# Substitutions in a minibinder against RsfS

The target is ribosomal silencing factor RsfS from Planctomycetota: MQSAMKGSPIVDPSQPQKPEQTAAQKNPLENEPPSFTAVERKPGQLTRSLELACRCAKTADELKGGDIKVLDLTNITAEFDYFVIATGNSRRQLHAIVEEIDTEMAAAGSKRIGVEGYDSNQWILQDYGDIVLHVFDTESRELYDLERLWGDAEEVDWKAVLEKSGS

The starting design is a minibinder of 70 residues: PNLDNLTIVVGENEIISRKEGREYKIYIRIFGWEFVIILPEGERDKAEALVEFFQELARYVDRRVEAERQ

Modelled complex:
Amino acid sequence: MQSAMKGSPIVDPSQPQKPEQTAAQKNPLENEPPSFTAVERKPGQLTRSLELACRCAKTADELKGGDIKVLDLTNITAEFDYFVIATGNSRRQLHAIVEEIDTEMAAAGSKRIGVEGYDSNQWILQDYGDIVLHVFDTESRELYDLERLWGDAEEVDWKAVLEKSGS
Amino acid sequence: PNLDNLTIVVGENEIISRKEGREYKIYIRIFGWEFVIILPEGERDKAEALVEFFQELARYVDRRVEAERQ
């Protein structure tokens, strides 16, 4: 159905998609900032979300997860604050990462509100509201080029954040 | 699925795949964020995997957004 995008006519699915990528170096979609509903955050709420996201990254690292990243979405969308992304070599390691993170988040009072793909060997999504964990197997991680796709998201130096917070 | 002319709409999210010349162009709108992935036609399996991944992500986002509105 019609999206809330201003100035765009209803897209006719039987028509070829019109936008042509120019010779520009940047992703053309970055010329228009995303619109989103204003989200009221309490003082200190974003700091807690950042600390928990970085702790999730630390836990994945301790379990030997690879290519661990924390992405800051707070200036891009109101739906999520941080993505935590990790890579595992096996189904056992994927499950160990998500299960240990879930235990730690529950102990910190952050309830899991969604899980997708837990029985998958490829990609598991684990959602805590403000923080979403994505864990991939190696092959899927290489196929999925998240850094390019989320280029406007600032990558958080999660080790530095934990050092400053004393965690 | 026919990646040459595919349109998937999931709530406010959209994934479009078009074959233009010797390339697949995959247009993605998720979280209100729009971007394009361009792949050579010889990477059809990768294009299909990316469409499937973003479709599943769009389905999850839509379910979450709808639950929040209720």

The site on RsfS includes a helical stretch bearing Leu143, Tyr144 and Leu149, a sheet bearing Glu116, Trp123 and Asp127, and loops bearing Glu79, Phe80 and Trp150. The binder meets it with its helix, its fourth strand and the preceding loop. All structures and binding effects here are model predictions, so experiments might show something different.

## Glu34 to Ser

Changing binder Glu34 to Ser leaves predicted binding about the same. On the fourth strand, glutamate only grazes target Asn27 and Leu29, while serine meets target Glu30 in a shifted pose. These peripheral contacts seem to matter little, and the start remains the working design.

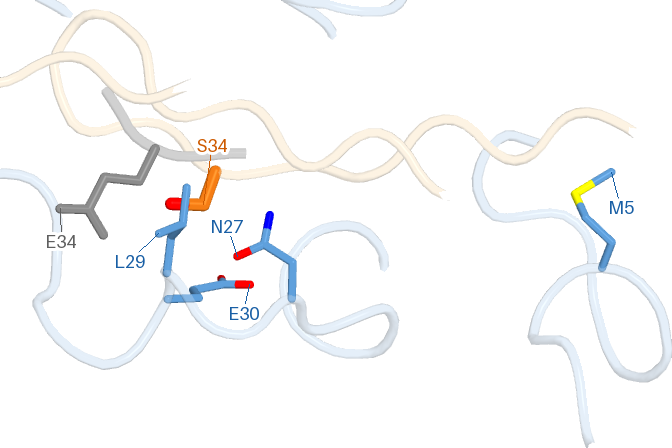
Glu34 to Ser, with the old side chain gray, the new one orange, and target residues including Asn27, Leu29 and Glu30 blue. The close-ups each come from a single predicted structure, whose polar contacts are dashed; only those that persist from model to model count as bonds in the text.

## Thr7 to Arg and Glu34 to Tyr

With Thr7 to Arg and Glu34 to Tyr, the modelled interaction holds steady, and neither is kept. Position 7, on the first strand, has no lasting target contact either way. Tyrosine rests against target Leu29, but this fuller contact brings no evident gain.

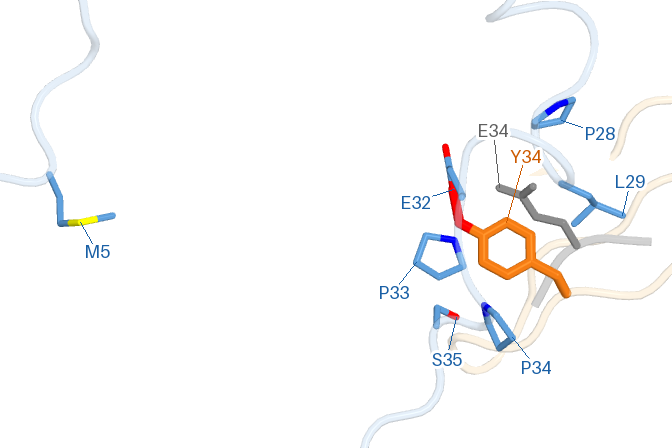
Glu34 to Tyr near target Pro28 and Leu29.

## Arg63 to His

Arg63 to His is predicted to diminish binding and is dropped. The arginine reaches from the binder helix to form a salt bridge with target Glu116. Shorter and mostly neutral, histidine probably cannot replace it, although the variant's pose is too uncertain to tell.

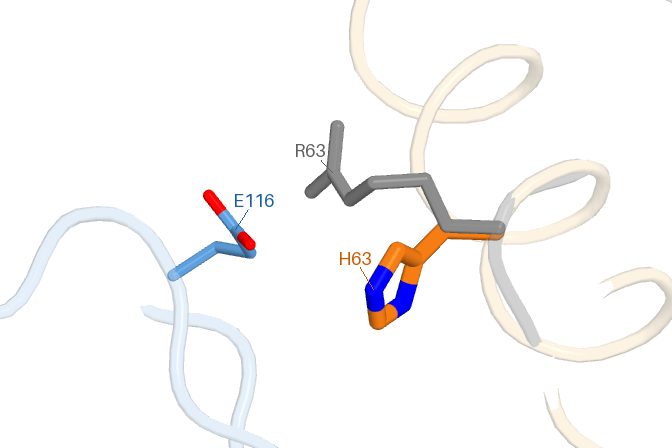
Arg63 to His beside target Glu116, with the variant laid onto the earlier pose.

## Ile38 to Arg and Phe53 to Met

Pairing Ile38 to Arg with Phe53 to Met makes little predicted difference, so both are set aside. Arg38 brushes target Arg148, where isoleucine had no stable contact. On the helix, Met53 keeps the ring's target partners, Trp123, Phe136 and Tyr144, and adds Leu143, suggesting that this patch accepts a flexible hydrophobic group too.

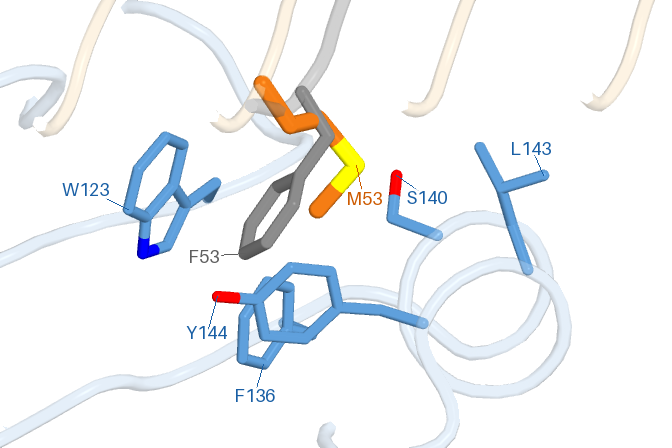
Phe53 to Met among target Trp123, Phe136, Leu143 and Tyr144.

## Arg64 to Lys

The modelled interaction gets weaker with Arg64 to Lys, and arginine stays. From the helix, it forms a salt bridge with target Asp127, lies against Phe80, and hydrogen-bonds to the target backbone at Glu79 and Gly129. Lysine keeps the charge but lacks the broad guanidinium group. This design cannot be placed reliably, so which contacts suffer is unknown.

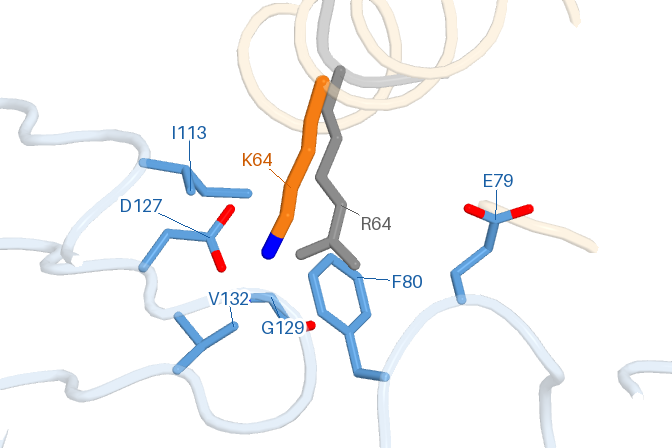
Arg64 to Lys, laid onto the earlier pose, with target Glu79, Phe80, Asp127 and Gly129.

## Val36 to Met

Val36 to Met has no clear effect on predicted binding and is not retained. Neither residue holds a steady target contact from this fourth-strand position, so the added length apparently goes unused.

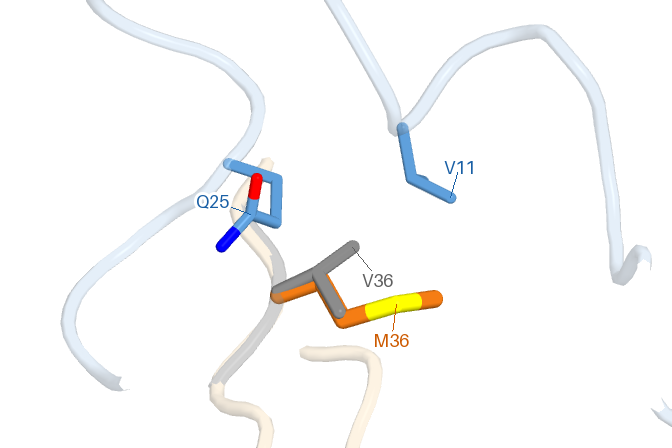
Val36 to Met near target Val11 and Gln25, with the old binder laid onto the new pose.

## Trp33 to Gln and Phe35 to Met

Together, Trp33 to Gln and Phe35 to Met are predicted to boost binding greatly, and this becomes the working design. Both sit on the fourth strand. Trp33 contacts target Ile76, Trp150 and Asp152, whereas Gln33 lies against Leu149 and Trp150. Phe35 only skims target Asn27 and Leu149, whereas Met35 settles against Arg148 and Leu149.

As the pose adjusts, binder Ile28 meets target Leu149 while binder Ile37 and Phe54 leave it, and binder Leu39 and Leu50 reach target Leu143. Replacing bulky rings with flexible chains may let the binder seat better, but neither substitution can be credited alone.

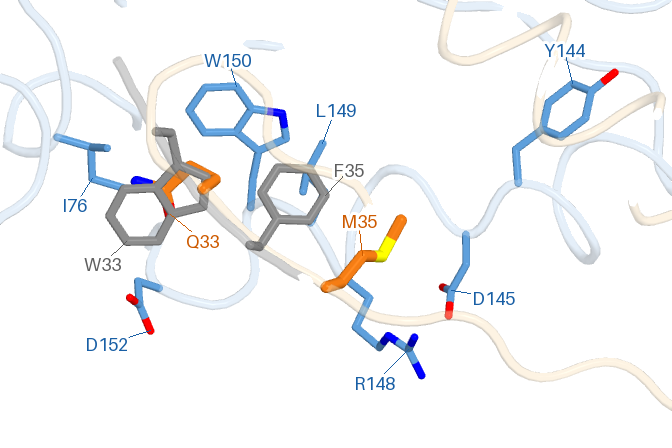
Trp33 to Gln and Phe35 to Met, with target Ile76, Arg148, Leu149 and Trp150.

## Phe31 to Leu

Phe31 to Leu makes the modelled interaction stronger and is carried forward. In the binder loop, leucine keeps contact with target Glu79, Phe80 and Trp150 while giving up Phe36. Binder Gln33 now reaches target Ile76, and binder Val65 meets target Glu79. The smaller hydrophobic group plausibly lets its neighbours approach the target loops.

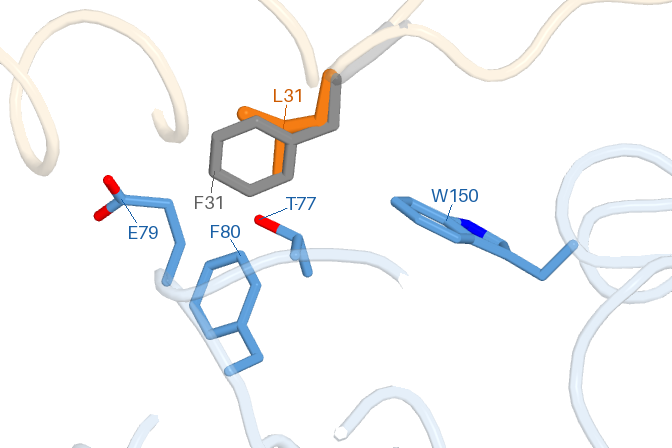
Phe31 to Leu among target Glu79, Phe80 and Trp150, with the old binder superimposed on the new pose.

## Leu31 to Phe and Glu68 to Ser

Combining Leu31 to Phe with Glu68 to Ser is predicted to diminish binding, and the pair is dropped. Near the helix end, serine replaces a like-charge approach to target Glu79 with a hydrogen bond, which looks favorable. Phe31 touches the same target residues as leucine, but the previous comparison makes the restored ring the likelier cause.

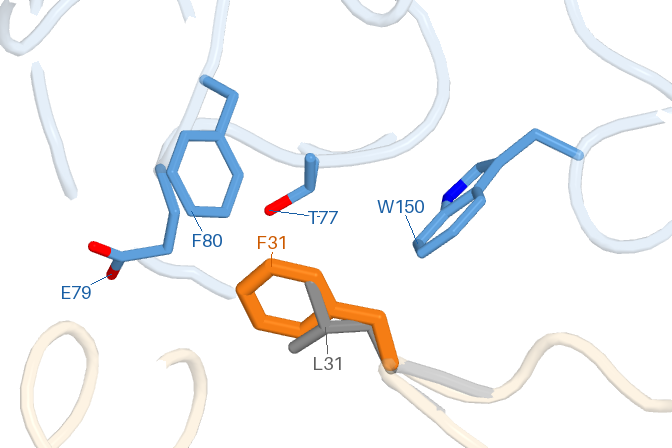
Leu31 to Phe among target Glu79, Phe80 and Trp150, with the old binder laid onto the new pose.

## Ala49 to Glu

Predicted binding stays level with Ala49 to Glu, so alanine remains. It scarcely reaches target Leu143 and Tyr144 from the helix, while glutamate contacts both and hydrogen-bonds to target Gln122 and Tyr144. The cost of stripping water from a carboxylate may offset those bonds.

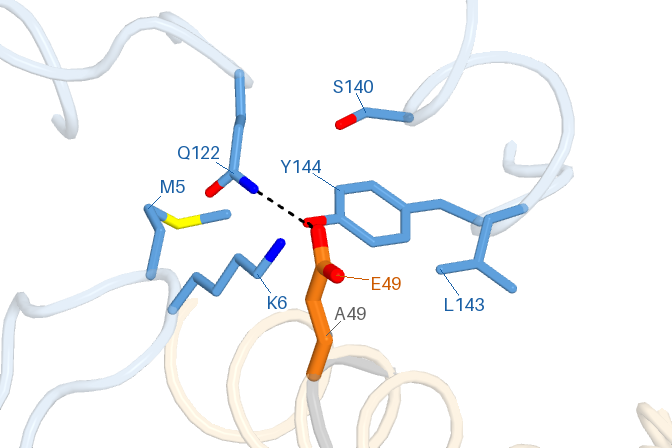
Ala49 to Glu near target Gln122, Leu143 and Tyr144, with the old binder overlaid on the new pose.

## Arg64 to Lys in the current working design

This time Arg64 to Lys leaves the modelled interaction about as strong, and it is not adopted. Lysine loses the bond to the target backbone at Glu79 but preserves the Gly129 bond, the Asp127 salt bridge and the Phe80 contact. Its earlier cost therefore seems to depend on the rest of the interface.

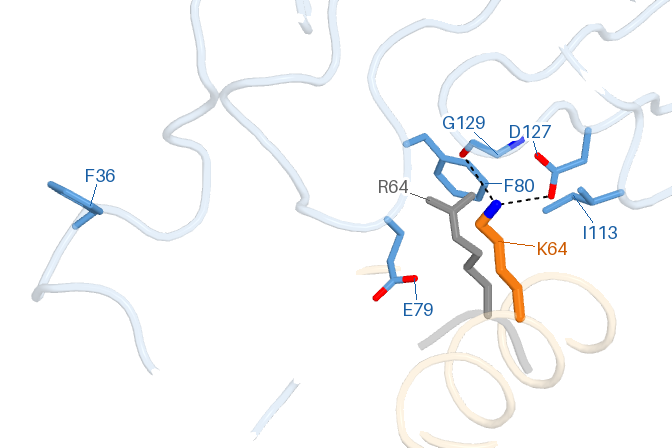
Arg64 to Lys with target Glu79, Phe80, Asp127 and Gly129.

## Ala67 to Leu

Ala67 to Leu is predicted to be roughly neutral and is left out. Neither side chain consistently reaches RsfS from this end of the helix, so the extra hydrophobic surface presumably finds no partner.

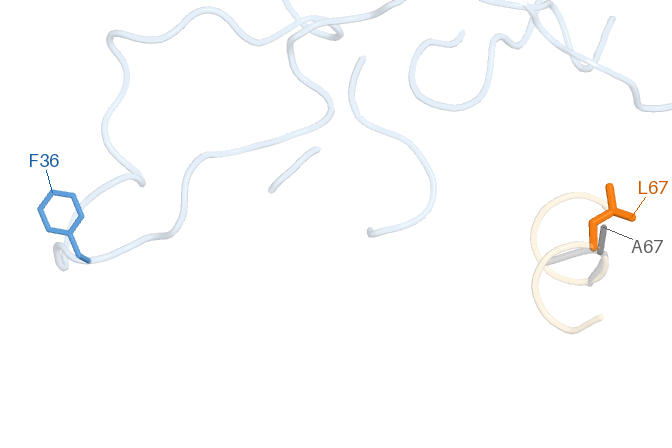
Ala67 to Leu near target Phe36.

## Leu50 to Val

With Leu50 to Val, the modelled interaction gets stronger, and valine joins the working design. Both side chains contact target Leu143 and Tyr144 from the helix, but the new pose also brings binder Ile37 against Tyr144. A shorter side chain may give the target helix room to settle against the binder strand.

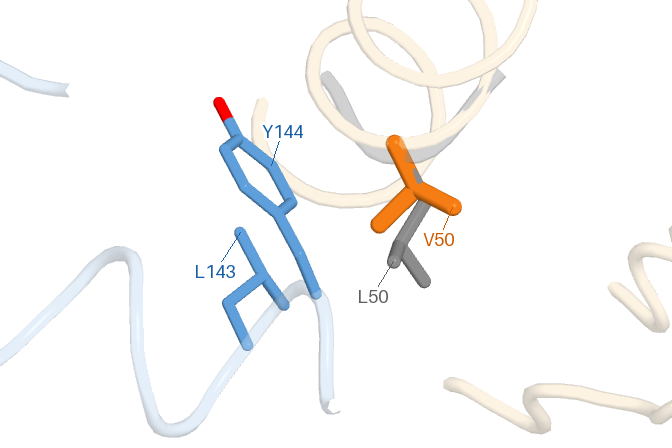
Leu50 to Val beside target Leu143 and Tyr144.

## Val36 to Ala

Val36 to Ala hardly alters predicted binding, and valine stays. Position 36 now hydrogen-bonds to target Arg148 through its backbone, which alanine does too. As with methionine earlier, the side chain appears unimportant.

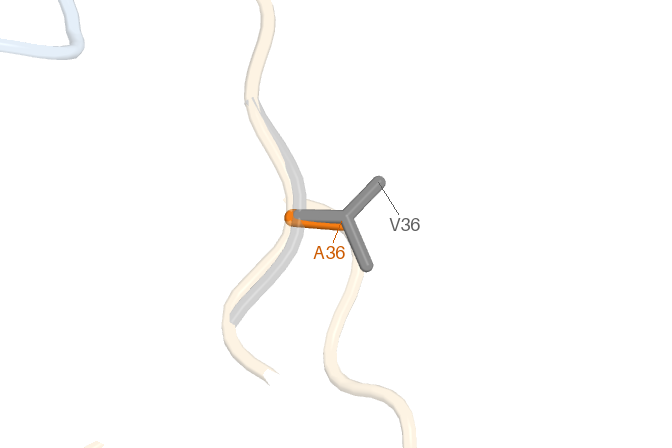
Val36 to Ala, with the old binder laid onto the new pose and no target residue near enough to draw.

## Gln33 to Pro

The modelled interaction is essentially unchanged by Gln33 to Pro, which is not kept. Both residues contact target Ile76, Leu149 and Trp150, suggesting that fit matters more here than glutamine's amide.

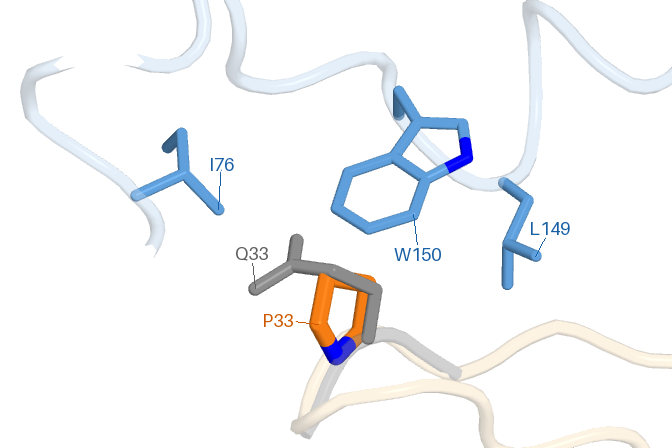
Gln33 to Pro among target Ile76, Leu149 and Trp150, with the old binder superimposed on the new pose.

## Gln33 to Met and Val50 to Arg

Gln33 to Met with Val50 to Arg is predicted to diminish binding sharply, and both are discarded. Methionine keeps glutamine's partners. Arg50 still touches target Leu143 and hydrogen-bonds to its backbone, but leaves Tyr144. Binder Leu31, Ile37 and Leu39 also lose target Trp150, Tyr144 and Leu143, respectively. A long, charged side chain in a snug hydrophobic spot is the likelier cause, though neither substitution is tested alone.

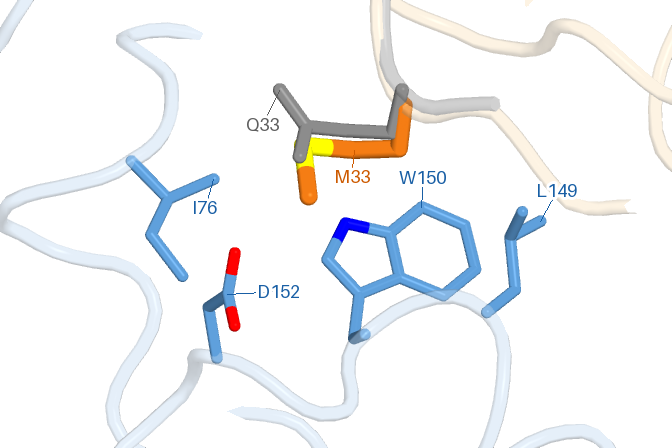
Gln33 to Met among target Ile76, Leu149 and Trp150, with the old binder overlaid on the new pose.

## Tyr60 to Leu

Tyr60 to Leu makes the modelled interaction weaker, so tyrosine remains. Its ring extends from the helix across target Gly114, Glu116, Leu125 and Asp127, with a hydrogen bond to Asp127. Leucine contacts target Phe80, Leu125, Asp127 and Val132 but has no hydroxyl. Losing the flat ring and its bond probably outweighs the gains, which include a salt bridge from binder Lys46 to target Glu139.

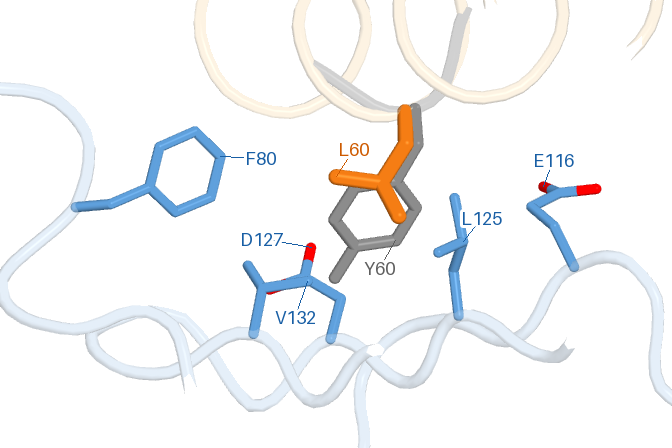
Tyr60 to Leu near target Phe80, Glu116, Leu125 and Asp127, with the old binder laid onto the new pose.

## The final design

The best design of the series carries Phe31 to Leu, Trp33 to Gln, Phe35 to Met and Leu50 to Val, and its modelled interaction is far stronger than that of the start.

Its sequence is: PNLDNLTIVVGENEIISRKEGREYKIYIRILGQEMVIILPEGERDKAEAVVEFFQELARYVDRRVEAERQ

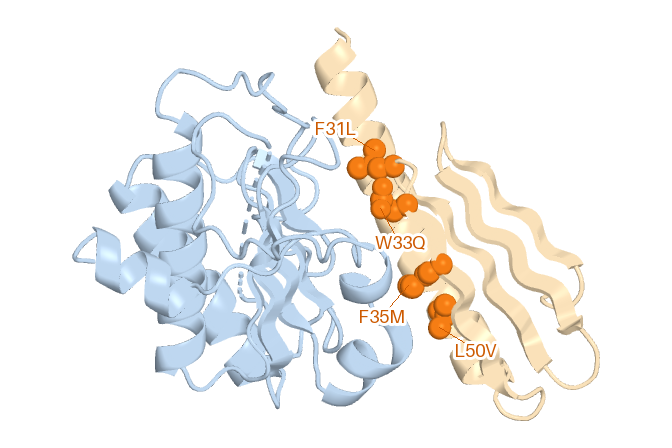
The whole final complex, with RsfS pale blue, the binder pale orange and side chains that differ from the start as orange spheres.

## What RsfS wants from a binder

The predictions favor moderately sized side chains against the target's hydrophobic loops and helical stretch: leucine at binder position 31 for target Phe80 and Trp150, glutamine or proline at 33 with methionine at 35 around target Leu149, and valine at 50 for target Leu143 and Tyr144. Facing the target sheet, they favor a hydrophobic residue at 53, tyrosine at 60, and positive charges at 63 and 64 for target Glu116 and Asp127, with arginine the safer choice at both.

They argue against phenylalanine at 31, the pair of bulky rings at 33 and 35, leucine at 60, histidine at 63 and probably arginine at 50. The substitutions tried at 7, 34, 36, 38, 49 and 67 offer little predicted gain, even where they add contacts.